# Shaping a minibinder for a CGNR zinc finger protein

The starting design is a 72-residue, three-helix minibinder that lays its second helix across a zinc finger CGNR domain-containing protein from Pseudonocardiaceae.

Target sequence: MGFIGNILDMAAPPSDARAPAPPPLDALQSLVNTWFGRVTTGEGDEGLQSPADLARWCRERGTDIADREVAGPDLEVARAVREGIRAALARHNDAEQPADVAALDRLDQVAAGLQLHTAFDGGGSGPRLEPHDSTPVRRLMATLLGTAVLADRDRTWQRLKVCREPRCRAAFYDTSRNNSGVWCSMSACGAAAKQRAFVERRRAKNAAARRAAAP

Starting binder: GMTREERKERLDELLEKAVERARRKGVSRDEARNALAQIVDYFELLGLVPSEEAERSLRRAERAFDEIVDAA

Backbone model:
């Protein structure tokens, strides 16, 4: 099993993350990746467990916000935007799951309250969309949704995808010439799928041998 | 074959390299956490380390990345 055994001999880690999406799409990618699946268990690794986690994430994206400025509903709003965007990205590489329908419905409900307006007074950099919301979190979420709309115009939106490994679903930006990427990492998620199939076949064989040996 | 200690040492080496690569590429904390988790999960799926040891290595690597980011 040269494929399976290579990790012990590698000079570099097998999960070499793809280059991040270009700004401003990198913020959307980061938001989605505050949650990702663990391929061993299928359980999630949730990075937005509390308002403090969300405030820290916002500060990492350049939003000056104190923990106390995260309103109680803002965590739910951010998670709804995250999962709705994940669901939208999954369509880009046939990675949809049944729960995505509800996630997109919830996003539309939340997005109706996340308003943008046009602005021309931004210091000569040209027209832009500005958020029209009362909390810094809601303003950031509105800005991120506007980013998606604008990215569709320049075709970069279609390159932001969700890993096709059903236990992972991490967001990645596909820089391949033909826009054909399907996993966040071929050497990790692709390999994990093959290893699960190998382990399952071996487990079935061992169970059959144990049954055959039983008196 | 490698001993369990050698496999753990190899996992920790790869995680250290992954932390440094994530720093160089400027990926977000969230992408870094995902990349580190993928390495750990792969070792666990191959049966190279037990689950509890795998999780300890992951959390140690995550803390190492956090320290680099917080120092910047």
């Amino acid at each position: 099993m040269g494929f399976i055994g290579n990790i012990l001999d590698m000079a570099a880690p097998p999960s070499d993350a793809r280059a991040p999406a270009p700004p401003p799409l990198d913020a959307l990618q980061s938001l989605v990746n505050t949650w990702f699946g663990r391929v061993t268990t299928g359980e999630g690794d949730e990075g937005l467990q509390s308002p403090a986690d969300l405030a820290r994430w916002c500060r990492e994206r350049g939003t000056d916000i104190a923990d106390r400025e995260v309103a109680g509903p803002d965590l739910e709003v951010a998670r709804a935007v995250r999962e709705g965007i994940r669901a939208a990205l999954a369509r880009h590489n046939d990675a949809e799951q049944p729960a995505d329908v509800a996630a997109l419905d919830r996003l539309d409900q939340v997005a109706a309250g996340l308003q943008l307006h046009t602005a021309f007074d931004g210091g000569g950099s040209g027209p832009r969309l500005e958020p029209h919301d009362s909390t810094p979190v809601r303003r950031l979420m509105a800005t991120l949704l506007g980013t998606a709309v604008l990215a569709d115009r320049d075709r970069t939106w279609q390159r932001l995808k969700v890993c096709r490994e059903p236990r992972c679903r991490a967001a990645f930006y596909d820089t391949s010439r033909n826009n054909s990427g399907v996993w966040c990492s071929m050497s990790a998620c692709g390999a994990a799928a093959k290893q699960r199939a190998f382990v399952e076949r071996r487990r079935a064989k061992n169970a059959a041998a144990r049954r055959a040996a039983a008196p | 074959g490698m001993t369990r200690e050698e496999r753990k040492e190899r996992l920790d080496e790869l995680l250290e390299k992954a932390v440094e690569r994530a720093r160089r590429k400027g990926v977000s904390r969230d992408e870094a956490r995902n990349a580190l988790a993928q390495i750990v999960d792969y070792f666990e799926l191959l049966g190279l380390v037990p689950s509890e040891e795998a999780e300890r290595s992951l959390r140690r690597a995550e803390r190492a990345f956090d320290e680099i980011v917080d120092a910047a």

Helix 2 begins near target Ser30 and Glu60, crosses the strand carrying target Phe36 and Arg38, and ends by target Ile7 and Ala192. Helix 1 lies along the target stretch from Leu8 to Pro13, while helix 3 approaches target Arg38 and Asp45.

All structures here, and all effects judged from their interfaces, are computed rather than measured. Each variant is compared with its parent, the best design so far. Residues belong to the binder unless marked as the target's.

## Helix 1 and the start of helix 2

What follows from K17I with R29Q? Lys17 grazes target Ala11. Arg29 forms a salt bridge with target Glu60 but also lies against the like-charged target Arg56.

Prediction: The variant ranks far lower, with no reliable placement on the target. Glutamine removes both an attraction and a repulsion, and the attraction may matter more, though K17I could also contribute.

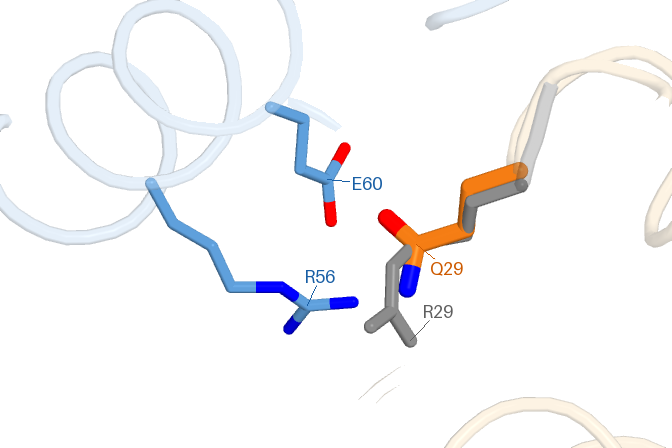
R29Q is overlaid on the parent's pose near target Arg56 and Glu60, with the old side chain gray, the new one orange and target residues blue. Here and below, any dashes link polar atoms that lie close in one sampled model; the text follows the consensus of the predictions, so the two can differ.

How do R21V, S28A and E55Y fare? Arg21 rests on target Pro13, loop residue Ser28 skims target Ser30 and Arg61, and Glu55 in helix 3 pairs with target Arg38.

Prediction: Binding is predicted to be much weaker, and the pose is uncertain. Tyrosine cannot replace the charge of Glu55, which is one plausible cause.

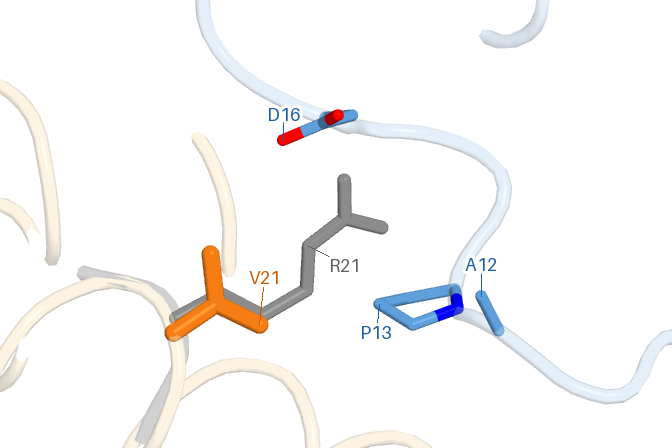
R21V is overlaid on the parent's pose near target Ala12, Pro13 and Asp16.

What about L14M, R29H and I39Y? Leu14 contacts target Ala12 and Pro13, Ile39 in helix 2 meets the same proline, and Arg29 pairs with target Glu60.

Prediction: The calculation strongly disfavors the set and finds no dependable pose. Tyrosine may crowd the proline, and the shorter, mostly neutral histidine probably forfeits the salt bridge.

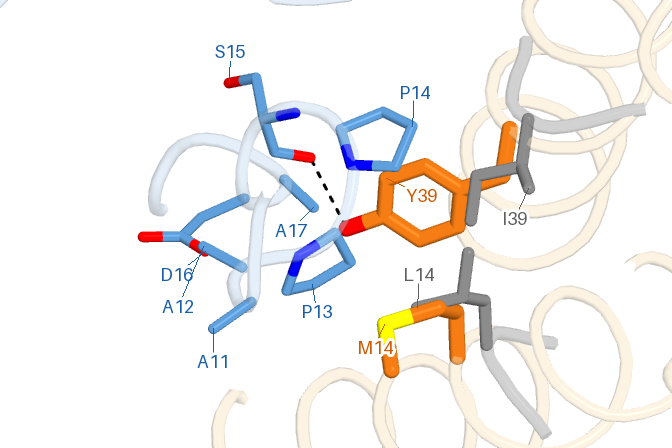
I39Y and L14M appear beside target Ala11 through Ala17.

Where do R10M, K25M and R29E leave the design? Arg10 hydrogen-bonds to the backbone of target Leu8 and Met10, Lys25 has no steady partner, and Arg29 bridges to target Glu60.

Prediction: A far weaker binder is expected, with its position unresolved. Methionine cannot donate those hydrogen bonds, and Glu29 may repel target Glu60.

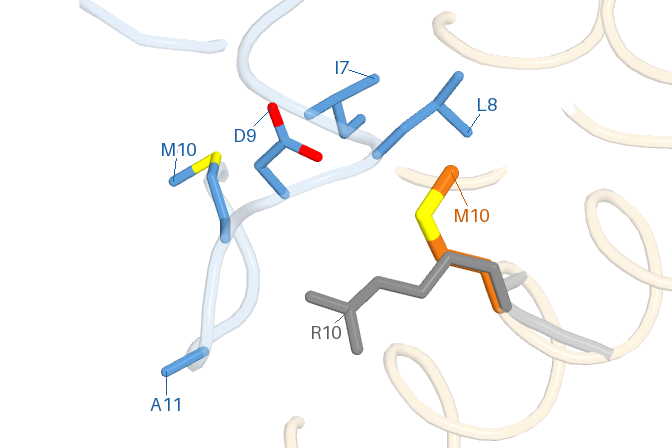
R10M is overlaid on the parent's pose near target Ile7 through Ala11.

What do D30E and N34R do in helix 2? Asp30 hydrogen-bonds to target Ser30 and touches target Asn33 and Thr34. Asn34 lies on target Phe36.

Prediction: This variant ranks far higher and becomes the parent. Glu30 keeps the hydrogen bond and lies against target Ser30 and Asn33, while Arg34 spans target Phe36 and Ala170. Elsewhere, Glu44 gains a salt bridge with target Arg38, and Leu14 leaves target Ala12. The longer side chains may reach the surface more easily, but their contributions cannot be separated.

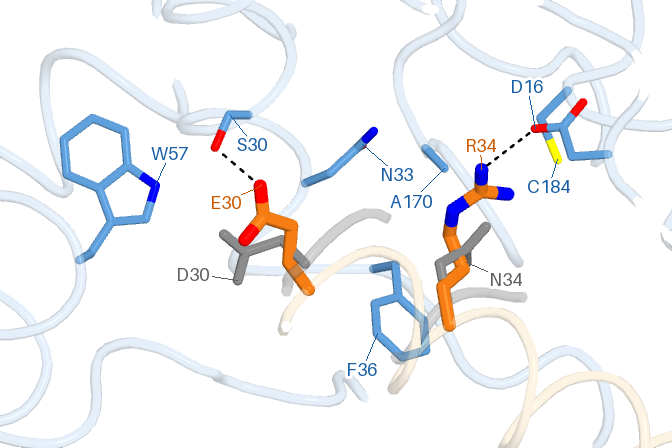
D30E and N34R appear with target Ser30, Asn33, Phe36 and Ala170.

## The middle of helix 2

How does the new parent respond to R10A, I39D and D41R? Arg10 lies near target Leu8, and Ile39 now touches target Pro14. Asp41 forms a salt bridge with target Arg38 and a hydrogen bond to the backbone of target Val39.

Prediction: The combination is predicted to be highly deleterious, leaving no trustworthy pose. Arg41 would face another positive charge, and Asp39 would put a carboxylate against a nonpolar ring. Either could be costly, as could shortening Arg10.

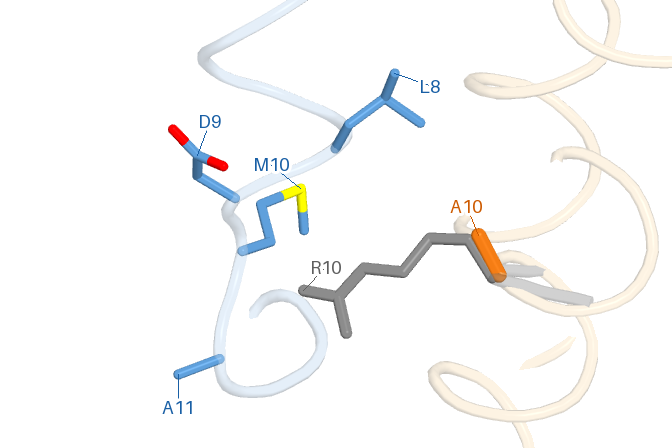
R10A is overlaid on the parent's pose near target Leu8 through Ala11.

What comes of E30D, I39V and D41R? Glu30 bonds to target Ser30, Ile39 meets target Pro14, and Asp41 engages target Arg38, Val39 and Thr40.

Prediction: The variant ranks far below the parent and cannot be placed with confidence. The charge reversal is again a suspect, although the other substitutions each shorten a contacting side chain.

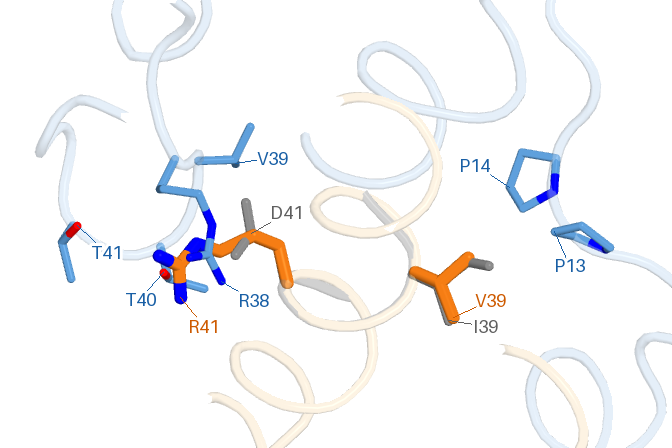
D41R and I39V are overlaid on the parent's pose near target Pro14, Arg38 and Val39.

What happens with two histidines, R21H and D41H? Arg21 now only brushes target Ala12 and Ser15, while Asp41 holds target Arg38 and Val39.

Prediction: Much weaker binding is predicted, without a settled pose. Since Arg21 is peripheral, the likelier cause is losing the carboxylate of Asp41, which serves a charged partner and the backbone at once.

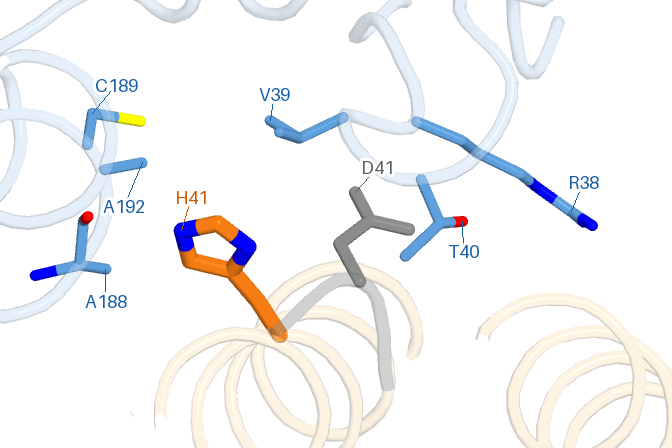
D41H appears with target Arg38, Val39 and Thr40.

How do R21E, A35R and Y42R compare with the parent? Arg21 skims target Ala12 and Ser15, Ala35 has no regular contact, and Tyr42 leans on target Ile7.

Prediction: The variant is predicted to bind more tightly, and all three substitutions carry forward. In a shifted pose, Arg42 hydrogen-bonds to the backbone of target Ala11 and touches target Pro13. Glu21 has no steady partner and Arg35 only grazes target Ala17, so the long, flexible donor at 42 seems the likeliest contributor, though it is not tested alone. Phe43 gains contact with target Ala11, while Arg33 loses its salt bridge to target Asp45 and Arg34 leaves target Ala170.

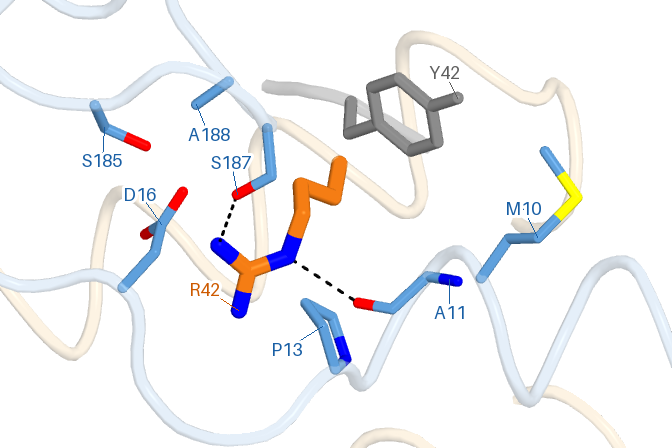
Y42R appears with target Met10, Ala11, Pro13 and Ser187.

## Along helix 2 and its flanking loops

What is the effect of F43W with L46F? Phe43 sits against target Leu8 and Ala11, and Leu46 against target Ile7 and Ala11.

Prediction: The pair is heavily disfavored by the calculation, and no clear pose emerges. Both side chains stay hydrophobic, which suggests that this patch is sensitive to size or shape.

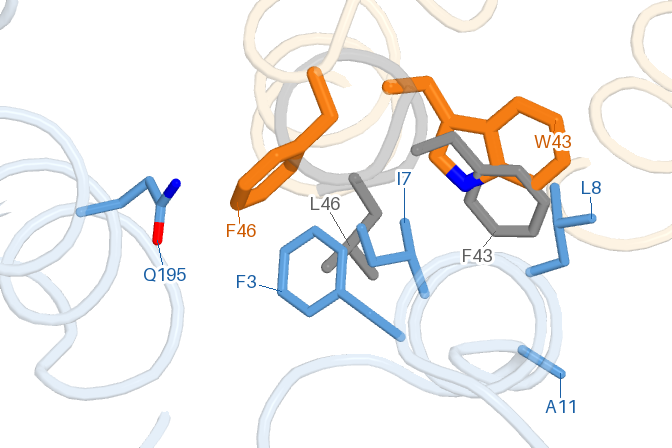
L46F and F43W appear with target Phe3, Ile7, Leu8 and Ala11.

What if V27A accompanies two reversions, E30D and R42Y? Loop residue Val27 has no steady contact, Glu30 bonds to target Ser30, and Arg42 bonds to the backbone of target Ala11.

Prediction: This variant ranks much lower. Asp30 keeps its hydrogen bond but does not reach target Asn33, and Tyr42 rests on target Ala12 and Pro13 without a backbone bond. The binder shifts, and Arg29 loses its salt bridge. The result is consistent with Glu30, Arg42 or both contributing to the earlier gains.

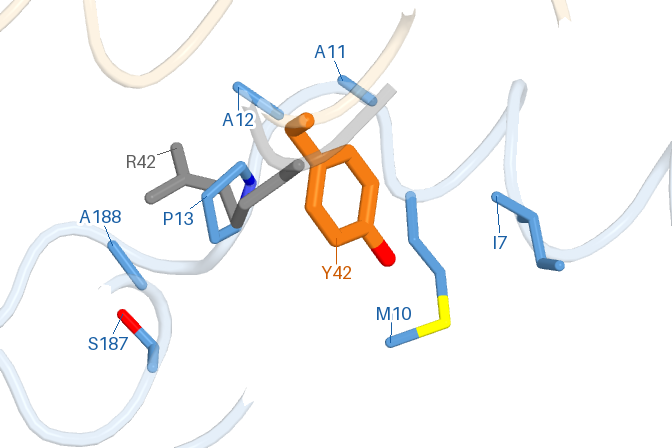
R42Y appears with target Ala11, Ala12 and Pro13.

How do two tyrosines, Q38Y and L46Y, fare? Gln38 touches target Ala188, and Leu46 meets target Ile7 and Ala11.

Prediction: A much weaker binder is expected, with no reliable pose. This second setback involving an aromatic at 46 suggests that leucine fits better, though Tyr38 may share the blame.

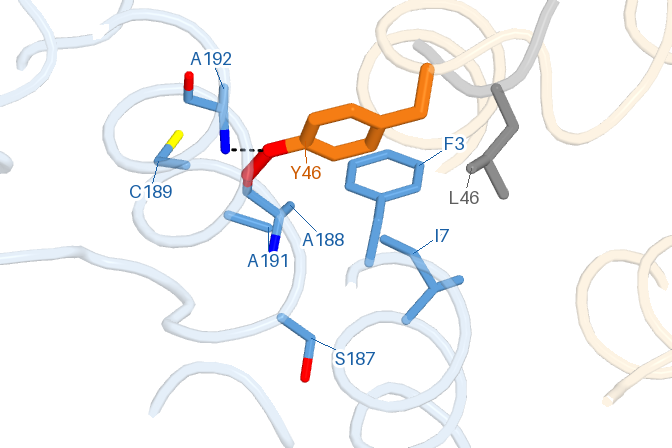
L46Y appears with target Phe3, Ile7, Ala191 and Ala192.

What results from Q38N, D41R and R42F? Gln38 contacts target Ala188, Asp41 pairs with target Arg38, and Arg42 bonds to the backbone of target Ala11.

Prediction: The set is predicted to be severely deleterious, and its placement is uncertain. It probably removes neighboring polar anchors, since Arg41 cannot form the salt bridge and the Phe42 ring has no hydrogen-bond donor.

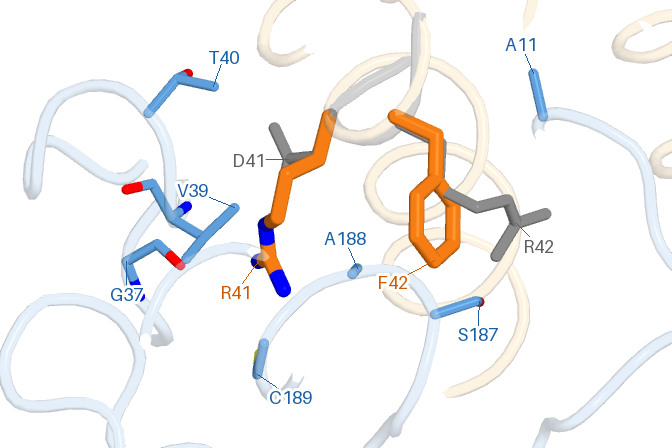
R42F and D41R are overlaid on the parent's pose near target Ala11, Val39 and Thr40.

Where do L45Y, L48V and R59H rank? Leu45 touches target Thr40 and Ala192, loop residue Leu48 covers target Ile7 and Leu8, and Arg59 in helix 3 forms a salt bridge with target Asp45.

Prediction: They rank far lower, with no convincing pose. Crowding at 45, reduced reach at 48 and lost charge at 59 are all possible causes.

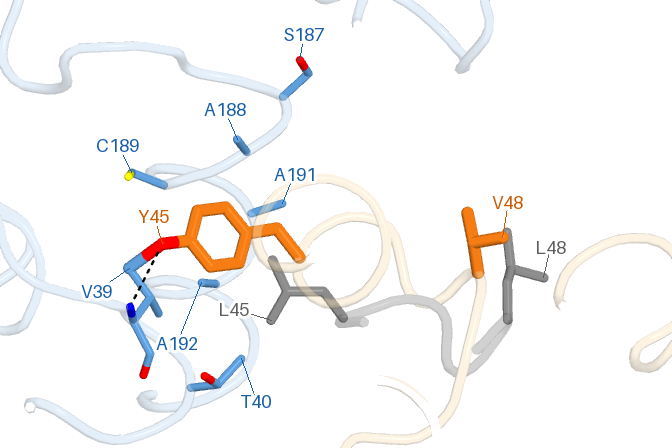
L45Y and L48V appear with target Thr40, Ala188 and Ala192.

What do S28P and R34D change? Ser28, in the loop before helix 2, has no lasting contact, while Arg34 lies on target Phe36.

Prediction: The variant is predicted to bind far more weakly, and its contacts are unresolved. A short carboxylate is probably a poor partner for the aromatic ring, and proline may constrain the loop.

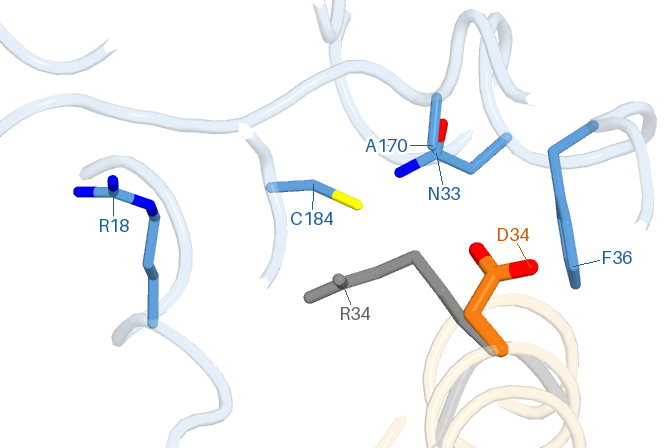
R34D is overlaid on the parent's pose near target Phe36, Ala170 and Cys184.

## Helix 3 and the surface near the target's cysteines

What happens when Q38Y is paired with R59F? Gln38 rests on target Ala188, and Arg59 pairs with target Asp45.

Prediction: The calculation disfavors this variant. Tyr38 keeps the alanine contact and adds a hydrogen bond to the backbone of target Ser187, but Phe59 finds no steady partner. The lost salt bridge may outweigh the new bond.

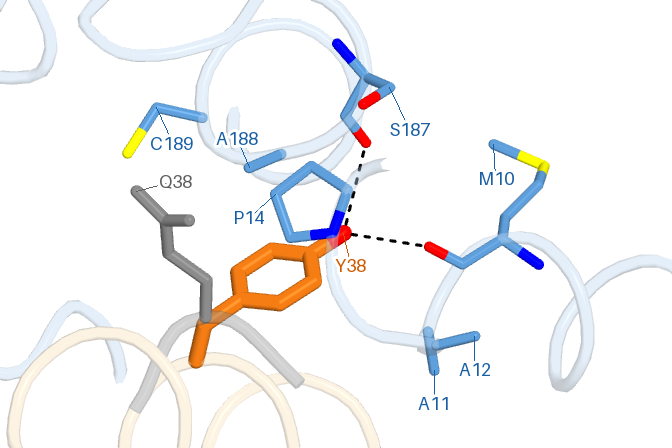
Q38Y appears with target Ser187, Ala188 and Cys189.

How do L14A, R34H and E62Y fare together? Leu14 touches target Ala12, Arg34 lies on target Phe36, and Glu62 in helix 3 sits near the like-charged target Asp45.

Prediction: The set is predicted to be beneficial and becomes the parent. His34 contacts target Phe36, Ala170 and Cys184, Tyr62 lies against target Asp45 and hydrogen-bonds to it, and Ala14 just brushes target Pro13. Arg42 gains a backbone bond to target Ala12, while Glu44 loses its salt bridge and hydrogen bond. A snug ring at 34 and relief of repulsion at 62 could both help, but neither is isolated.

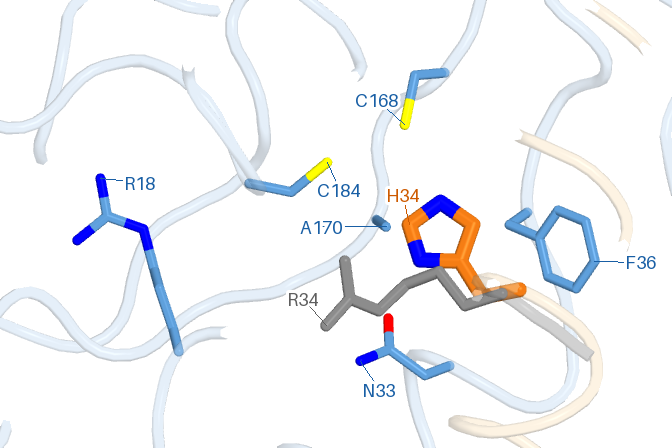
R34H appears with target Phe36, Cys168, Ala170 and Cys184.

What follows from R10M, E30N and Q38W? Arg10 now only grazes target Leu8, Glu30 bonds to target Ser30 and touches target Asn33, and Gln38 meets target Ala188.

Prediction: The variant ranks far lower. Trp38 spreads over target Pro14, Ser185 and Ala188, Met10 skims target Ile7, and Asn30 touches target Thr34 but loses the hydrogen bond. The pose shifts, breaking the salt bridge of Arg29 and taking Arg33 off target Phe36. The added bulk apparently does not make up for these losses.

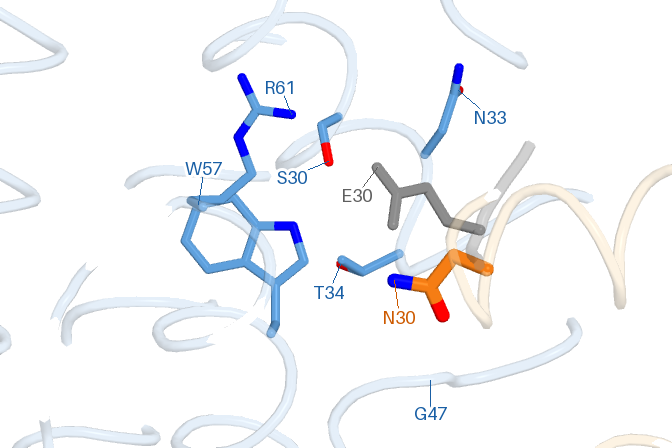
E30N appears with target Ser30, Asn33 and Thr34.

## The whole interface

The best design combines L14A, R21E, D30E, N34H, A35R, Y42R and E62Y. It ranks far higher than the start, and its interface is predicted with confidence.

Final binder: GMTREERKERLDEALEKAVEEARRKGVSREEARHRLAQIVDRFELLGLVPSEEAERSLRRAYRAFDEIVDAA

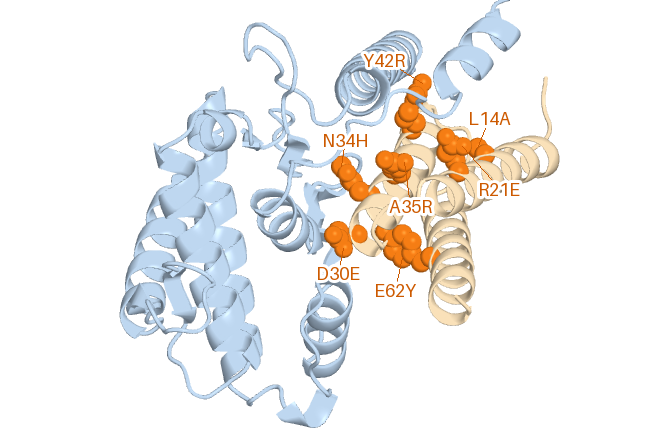
The final complex shows the target in pale blue and the binder in pale orange, with side chains that differ from the start as orange spheres.

The predictions favor an interface carried by helix 2. At its center, Asp41 supplies a carboxylate for target Arg38 and the backbone of target Val39, while Arg42 donates hydrogen bonds to the backbone of target Met10, Ala12 and Ser187. Earlier in the helix, they favor a positive residue at 29 for target Glu60, glutamate at 30 for target Ser30, and histidine or arginine at 34 against target Phe36.

Around these, the favored design keeps Ile39, Phe43, Leu46 and Leu48 on the target's largely nonpolar N-terminal stretch, and Leu45 on target Thr40. Helix 3 offers an acid at 55 to target Arg38, and arginine at 59 and tyrosine at 62 to target Asp45.

Because every variant combines substitutions, these preferences remain inferences. The predictions argue against removing the charges at 29, 41, 42, 55 or 59, placing aspartate at 34 or 39, and introducing larger aromatics at 38, 39, 43, 45 or 46.